The target is a DUF3574 domain-containing protein from an unclassified Methylobacterium.

Target sequence: MKSEIYFGSDMGAGQSVSQQAWEEFLSEVVVPRFPAGLTLLEGLGRGLRSSGPLTRTRILIVIHPSAGDAQARLSEIEADYRKRFGSAGVFHIDQPVRIQQQQ

Starting nanobody, numbered sequentially along the chain: EVQLVESGGGLVQPGGSLRLSCAASGRTISKLVMGWFRQAPGKGRELVASISWRGGRIYYPDSVEGRFTISRDNAKRMVYLQMNSLRAEDTAVYYCAAFGFTYENGGSFYWGQGTQVTVSS

Predicted complex (target, then binder):
Amino acid sequence: MKSEIYFGSDMGAGQSVSQQAWEEFLSEVVVPRFPAGLTLLEGLGRGLRSSGPLTRTRILIVIHPSAGDAQARLSEIEADYRKRFGSAGVFHIDQPVRIQQQQ
Amino acid sequence: EVQLVESGGGLVQPGGSLRLSCAASGRTISKLVMGWFRQAPGKGRELVASISWRGGRIYYPDSVEGRFTISRDNAKRMVYLQMNSLRAEDTAVYYCAAFGFTYENGGSFYWGQGTQVTVSS
Repeated sequence: MKSEIYFGSDMGAGQSVSQQAWEEFLSEVVVPRFPAGLTLLEGLGRGLRSSGPLTRTRILIVIHPSAGDAQARLSEIEADYRKRFGSAGVFHIDQPVRIQQQQ
Repeated sequence: EVQLVESGGGLVQPGGSLRLSCAASGRTISKLVMGWFRQAPGKGRELVASISWRGGRIYYPDSVEGRFTISRDNAKRMVYLQMNSLRAEDTAVYYCAAFGFTYENGGSFYWGQGTQVTVSS
């Protein structure tokens, strides 16, 4: 399973998630739950309901077994982000994937 | 560099309690997340608790939630893990860890040398 979580930065009222706040969230919330096997991307995006300009979007990618507690840990990460950053959007997609084993 | 030294491990009966301590030395830990990991024989290291540098954000996986409590004292440079209602599956080497992430350094991880916890009747 590949999970991609898109974290928006626009909190409204001219406020955005700062780089420092994002790094703090990574250190306190994301890394403890996925100390290995994570990938972070940054890009520009616009939410489905937004008509404004593109804003910074941070993407967490985790490849994990379909069984186990990875989805629950991802849900905790998303809930914490919403609690910290209010209306900044969170979007989660899952995709079945096959990992080719390498030496 | 941060150096971490664990203490408080030992042999305990199922249902018993232990308190682990971790002393930190070297550079400041005031902006690092502190945590406890464990490793049973033949397995990878598993996070069992983490606590933010100000103590306001604490995480436990389901396997230990309600049984383990992490705390930190930044003035004394100490991190503690109270383990209650211990089970045989809690048997492992327990490691104190300090970590933080910035994009400039890709993250820092510092490990202690570990302390053995054995839960056996």

Every structure and outcome here is computed, with no affinity measurements behind it.

## Trial 1

The starting nanobody, the first incumbent, has no reliably modelled pose, so its contacts are unknown. What does p.Phe109Ser in CDR3 do?

Result: It is predicted to destabilize the complex. The pose remains uncertain, so no contact can explain why.

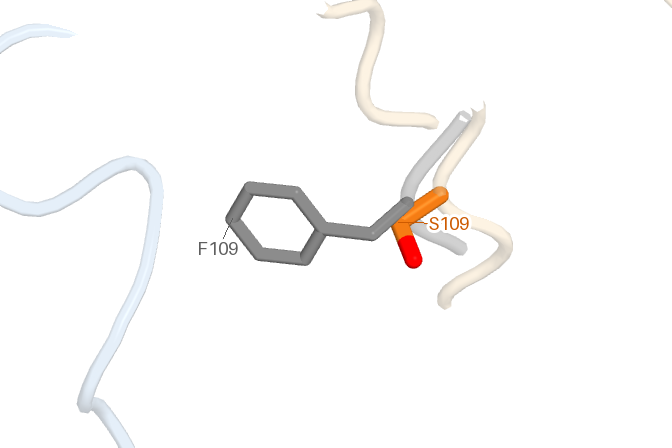
Binder substitution p.Phe109Ser, with the old binder overlaid on the new pose and no target residue near enough to draw; close-ups show old side chains gray, new ones orange and target residues blue. Only one of the repeated predictions is pictured each time, with dashes for its possible hydrogen bonds; the description keeps to bonds found in a majority of the models.

## Trial 2

Tyr59 in CDR2 has no established partners. How does p.Tyr59Thr fare?

Result: Predicted stability is about the same, and the smaller side chain brings no dependable pose. The incumbent stays.

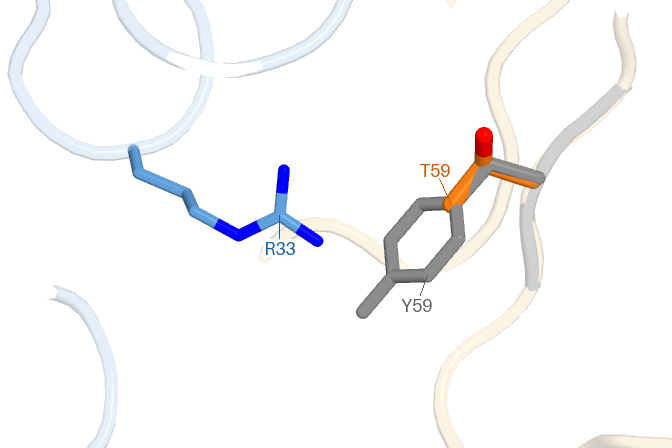
p.Tyr59Thr near target Arg33, with the old binder overlaid on the new pose.

## Trial 3

What follows when p.Ser50Phe puts an aromatic ring at another CDR2 position with unknown contacts?

Result: The ring is predicted to destabilize the complex. With neither pose trustworthy, the cause is unclear.

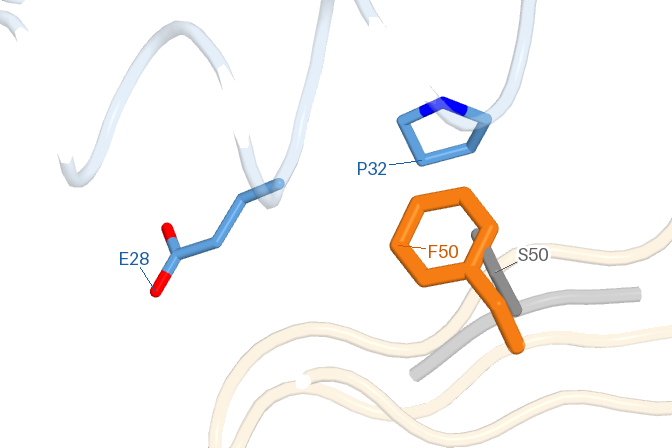
p.Ser50Phe with target Glu28 and Pro32.

## Trial 4

The partners of CDR2's Arg57 are also unknown. What comes of trading charge for a ring with p.Arg57Phe?

Result: The trade is predicted to leave stability roughly unchanged. The pose is still unresolved, and arginine is kept.

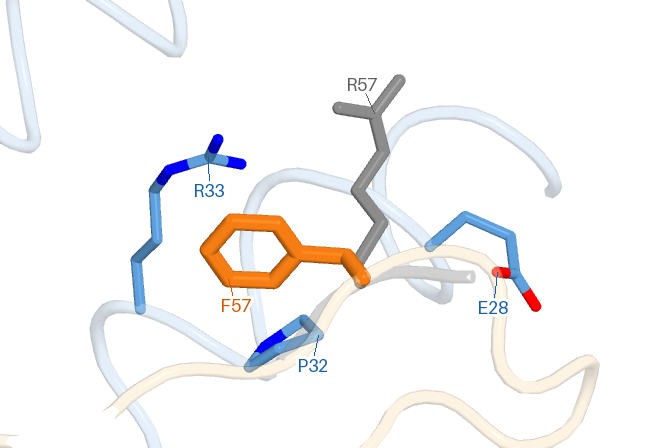
p.Arg57Phe near target Glu28, Pro32 and Arg33, with the old binder overlaid on the new pose.

## Trial 5

Val33 in CDR1 has no known contacts. What is the effect of the polar substitution p.Val33Asn?

Result: It is predicted to stabilize the complex greatly, giving a new incumbent with a credible pose. Asn33 hydrogen-bonds to target Ser27, including its backbone, and rests against target Glu28. Its amide probably helps locate the binder on this helix through bonds that valine's side chain cannot make.

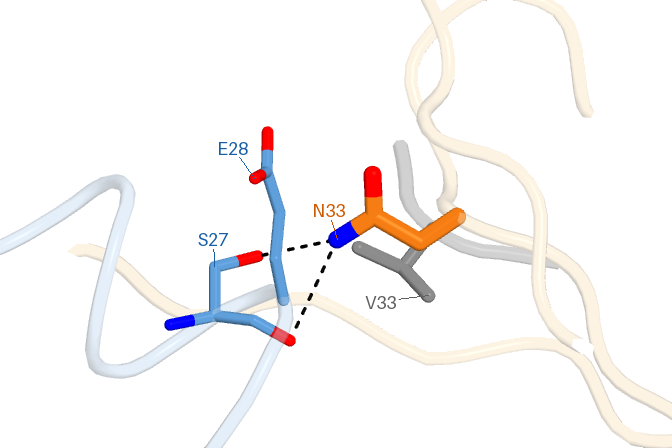
p.Val33Asn with target Ser27 and Glu28.

## Trial 6

Tyr103 in CDR3 lies against target Gln19, Trp22, Leu26 and Glu42, hydrogen-bonding to Trp22 and Glu42. What does p.Tyr103Arg do?

Result: It is predicted to destabilize the complex severely, and the pose becomes uncertain again. At this stage the interface seems to depend on tyrosine's combination of a packing surface and a hydroxyl.

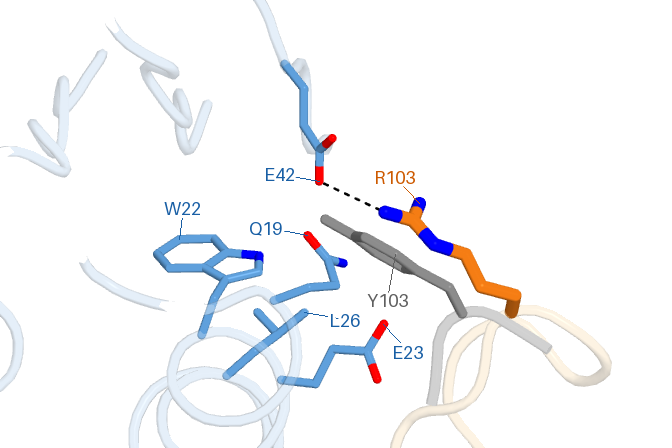
p.Tyr103Arg with target Gln19, Trp22, Glu23, Leu26 and Glu42.

## Trial 7

Neither Gly55 in CDR2 nor Gly107 in CDR3 contacts the target consistently. How do p.Gly55Arg and p.Gly107Val fare together?

Result: The pair is predicted to stabilize the complex and is carried forward. Arg55 forms a salt bridge with target Glu24, and Val107 nestles against target Val31. Binder Arg54 and Phe101 also gain packing on target Glu24 and Leu40, respectively. Matching charge and added hydrophobic contact could both help, but their contributions cannot be separated.

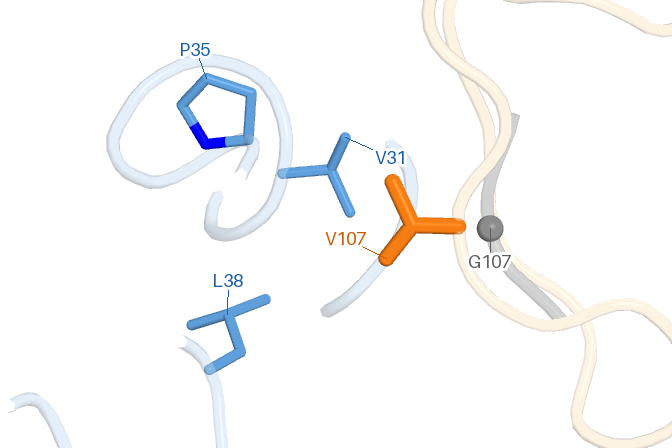
p.Gly107Val with target Val31, Pro35 and Leu38.

## Trial 8

Ile58 in CDR2 makes no lasting contact with the target. What happens with p.Ile58Thr?

Result: The prediction is essentially neutral, and the incumbent stands. Threonine finds no steady partner either, which probably explains the tolerance.

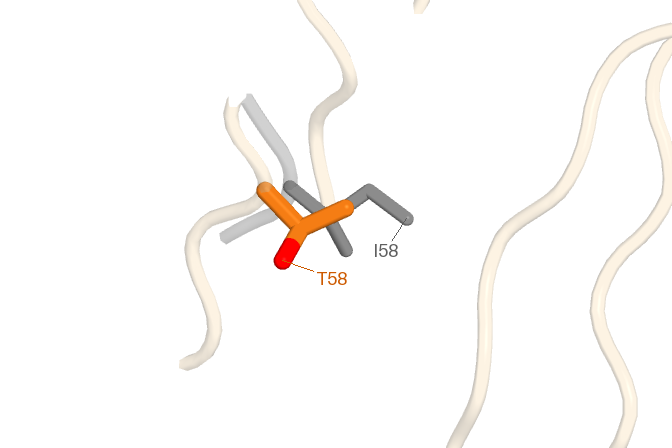
p.Ile58Thr, with no target residue near enough to draw.

## Trial 9

In CDR3, Phe99 sits against target Val31 and Pro32, while Ser108 grazes Val31. What do p.Phe99Leu and p.Ser108Glu do?

Result: Together they are predicted to destabilize the complex strongly. Leu99 keeps only Pro32, and Glu108 has no consistent partner. Backbone hydrogen bonds from binder Phe101 to target Ser27 and binder Tyr103 to target Glu23 disappear. Reduced hydrophobic coverage, the added charge or both could be responsible.

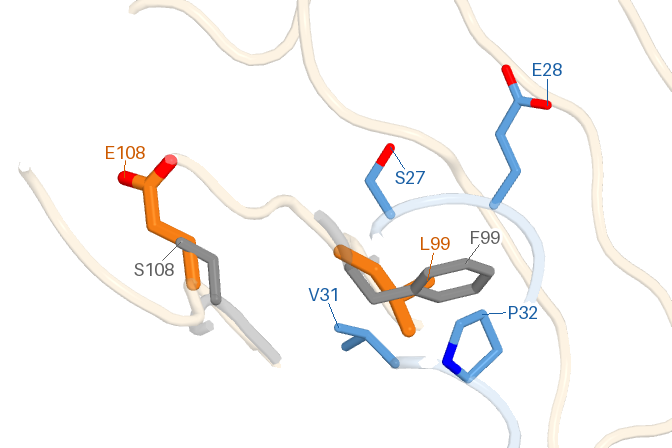
p.Phe99Leu and p.Ser108Glu with target Ser27, Glu28, Val31 and Pro32.

## Trial 10

Arg54 in CDR2 packs and forms a salt bridge with target Glu24. Tyr103 now lies against target Gln19, Trp22 and Glu23, with hydrogen bonds to Trp22, Glu42 and, through the backbone, Glu23. What comes of p.Arg54Ser with p.Tyr103Arg?

Result: This combination is predicted to destabilize the complex. Ser54 makes only a hydrogen bond to Glu24, Arg103 bridges to Glu23, and binder Asn33 loses a hydrogen bond to target Ser27. The new salt bridge apparently cannot repay the combined losses.

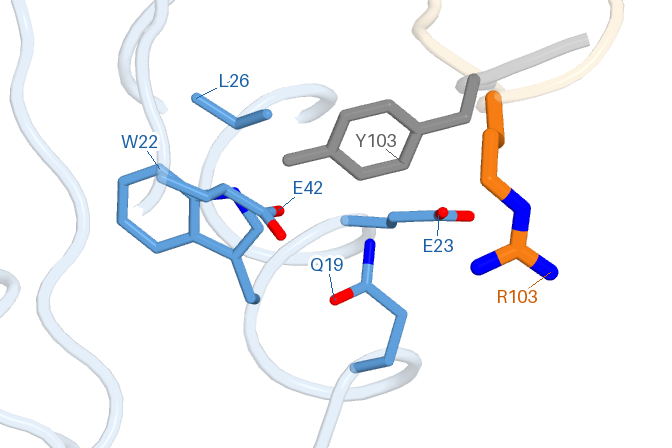
p.Tyr103Arg with target Gln19, Trp22, Glu23, Leu26 and Glu42.

## Trial 11

Phe109 now covers target Val31 and Pro35. How does the complex respond to p.Phe109Glu?

Result: The substitution is predicted to destabilize it markedly. Glu109 only brushes Pro35, and the backbone hydrogen bonds of binder Phe101 and Tyr103 are lost. This nonpolar patch probably needs a hydrophobic partner, which would also fit serine's result in trial 1.

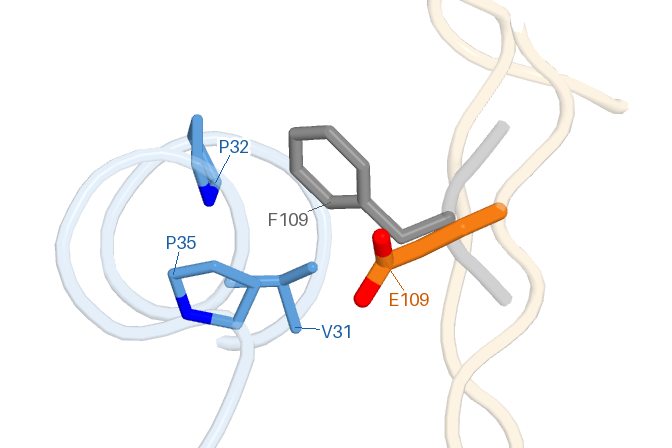
p.Phe109Glu with target Val31, Pro32 and Pro35.

## Trial 12

Arg55 pairs with target Glu24, and Tyr103 holds its contacts with target Gln19, Trp22, Glu23 and Glu42. What is the effect of p.Arg55Gly plus p.Tyr103Arg?

Result: They are predicted to destabilize the complex. Arg103 hydrogen-bonds to Gln19 and forms salt bridges with Glu23 and Glu42, but Gly55 has no steady contact and binder Arg54 stops packing on Glu24. The new charge pairs seem not to offset losing the ring and loosening CDR2.

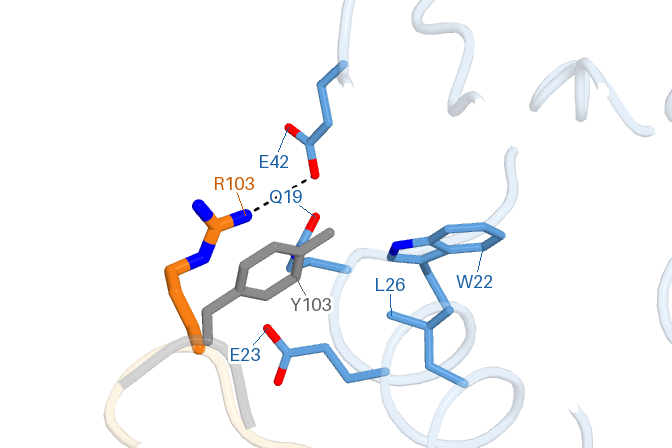
p.Tyr103Arg with target Gln19, Trp22, Glu23, Leu26 and Glu42.

## Trial 13

Phe99 spans target Val31 and Pro32. What does p.Phe99Val do by itself?

Result: Valine is predicted to destabilize the complex greatly. It reaches only Val31, and binder Phe101 loses both its packing and its backbone hydrogen bond with target Ser27. Like leucine earlier, it covers one of the two partners, suggesting that size matters as well as hydrophobicity.

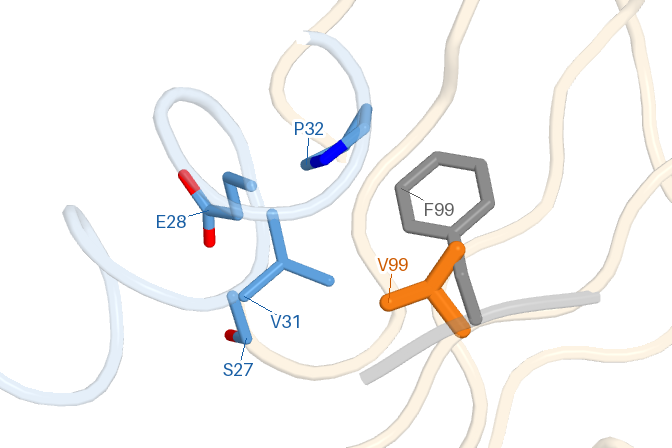
p.Phe99Val with target Ser27, Glu28, Val31 and Pro32.

## Trial 14

Gly100 in CDR3 lightly touches target Ser27 and Val31. What follows from p.Gly100Arg?

Result: The long side chain is predicted to destabilize the complex severely. Arg100 merely skims Ser27, and binder Asn33 stops packing on target Glu28, though some packing appears elsewhere. The loop may need glycine's small size or flexibility here.

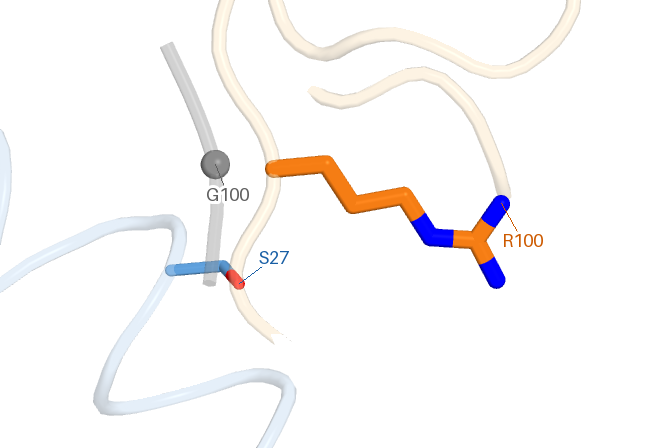
p.Gly100Arg with target Ser27.

## Trial 15

Arg57 forms a salt bridge with target Glu28 but also lies against the like-charged target Arg84. How does the neutral p.Arg57Gln fare?

Result: It is predicted to destabilize the complex. Gln57 makes only faint contact with Glu28, and binder Asn33 loses its packing there. In this pose, the salt bridge and packing probably outweigh the repulsion; phenylalanine's neutral result came before any reliable pose existed.

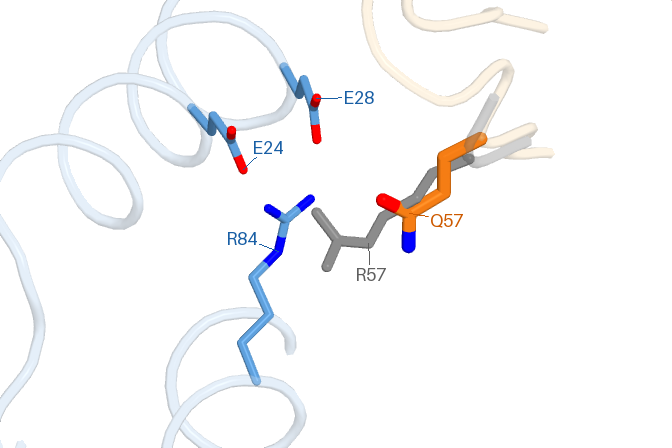
p.Arg57Gln with target Glu24, Glu28 and Arg84.

## Trial 16

In CDR3, Phe101 rests on target Leu26, Ser27 and Leu40, with a backbone hydrogen bond to Ser27, while Thr102 grazes target Glu23. What happens with p.Phe101Asn and p.Thr102Asn?

Result: The two are predicted to destabilize the complex strongly. Neither asparagine holds a contact, and binder Phe99 slips off target Val31. Removing the ring from the two leucines is a plausible cause, although neither substitution is tested alone.

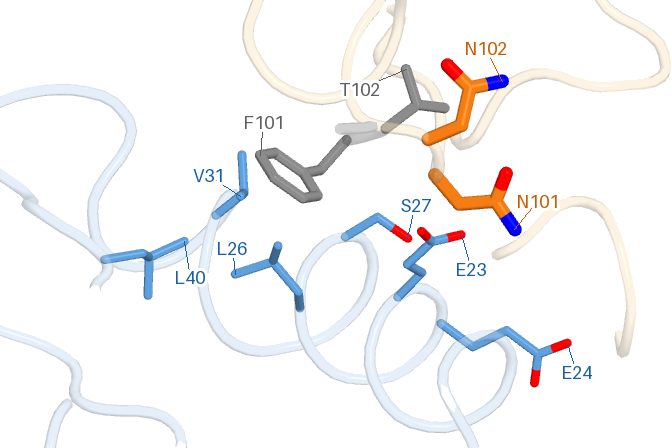
p.Phe101Asn and p.Thr102Asn with target Glu23, Leu26, Ser27 and Leu40.

## Trial 17

Gly100 skims target Ser27 and Val31, and Tyr103 engages target Gln19, Trp22, Glu23 and Glu42. What do p.Gly100Asp and p.Tyr103Arg do together?

Result: This pairing is predicted to destabilize the complex. Asp100 adds no contact, while Arg103 bridges to Glu42 but approaches the positive target Arg56. Binder Ser52 gains a hydrogen bond to target Glu28, and binder Phe101 loses its backbone bond to Ser27. Crowding at position 100, repulsion or the missing tyrosine could each contribute.

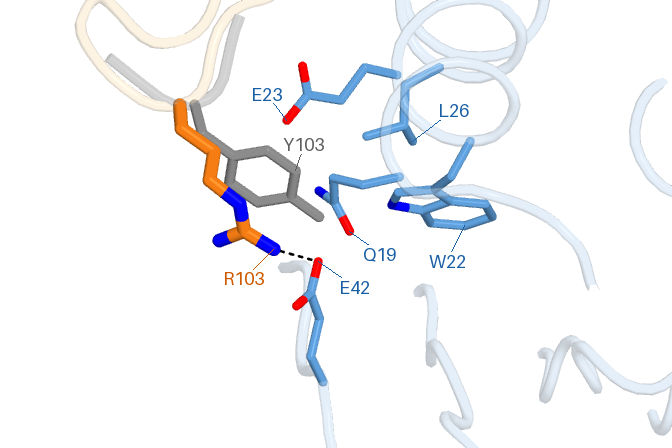
p.Tyr103Arg with target Gln19, Trp22, Glu23, Leu26 and Glu42.

## Trial 18

Tyr103 has those same partners, and Ser108 just reaches target Val31. What comes of p.Tyr103Arg with p.Ser108Tyr?

Result: The pair is predicted to stabilize the complex and becomes the incumbent. Arg103 forms a salt bridge with target Glu23, while Tyr108 only brushes Val31. Binder framework residues Phe37 and Leu47 gain packing on target Pro35 and Pro32, respectively. Binder Asn33 loses its contacts, and binder Glu46 nears the like-charged target Asp69.

Every earlier design containing Arg103 fared worse than its incumbent, so the gain may depend on Tyr108, perhaps through a shift that brings the framework onto the prolines. Tyr108 is never tested alone, however, and its own contacts do not explain the result.

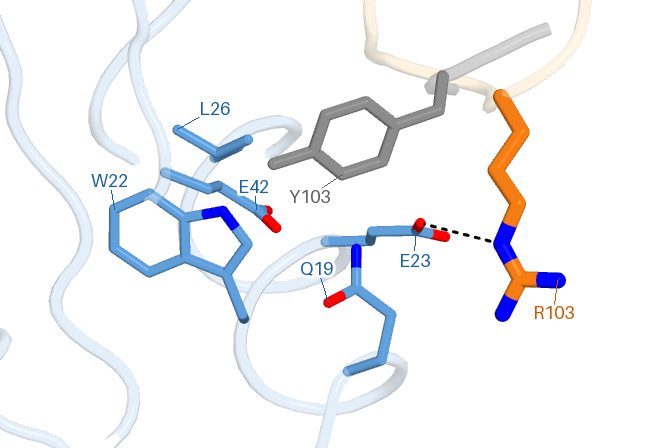
p.Tyr103Arg with target Gln19, Trp22, Glu23, Leu26 and Glu42.

## The overall best design

The trial 18 design carries p.Val33Asn, p.Gly55Arg, p.Tyr103Arg, p.Gly107Val and p.Ser108Tyr. It is predicted to form a far more stable complex than the start, with a confidently modelled interface.

Final sequence: EVQLVESGGGLVQPGGSLRLSCAASGRTISKLNMGWFRQAPGKGRELVASISWRRGRIYYPDSVEGRFTISRDNAKRMVYLQMNSLRAEDTAVYYCAAFGFTRENGVYFYWGQGTQVTVSS

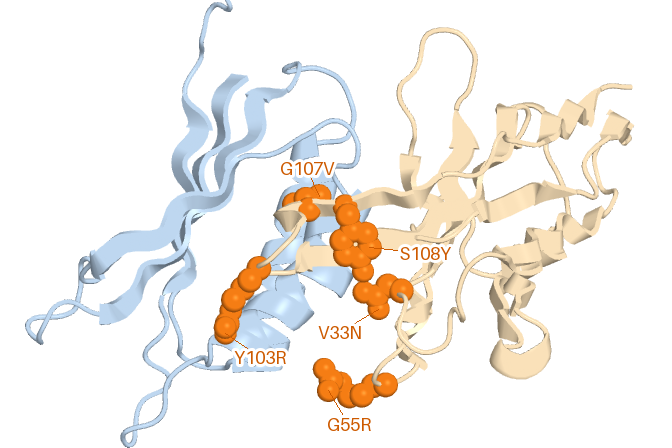
The final complex, with the target pale blue, the binder pale orange and side chains that differ from the start as orange spheres.

## What this target wants

The predictions favor broad hydrophobic coverage of target Val31, Pro32 and Pro35. Binder Phe99 and Phe109 supply it, joined by Val107 and the framework's Phe37, Leu47 and Trp111. Binder Phe101 covers target Leu26 and Leu40 while keeping a backbone hydrogen bond to target Ser27.

Along the target's acidic helix, they favor arginines: binder Arg54 and Arg55 pair with Glu24, and Arg103 with Glu23. Arginine also beats glutamine at binder position 57, though its salt bridge is absent from the final model. Binder Tyr59 adds packing on target Arg33 and a hydrogen bond to target Glu76. Asparagine at binder position 33 helps establish a pose, even though its contacts later fade.

The predictions argue against smaller or polar replacements for binder Phe99 and Phe109, and probably Phe101, and against bulky or charged replacements for Gly100. They also favor keeping tyrosine at 103 unless arginine comes with Tyr108, since a new salt bridge does not by itself ensure a more stable modelled complex.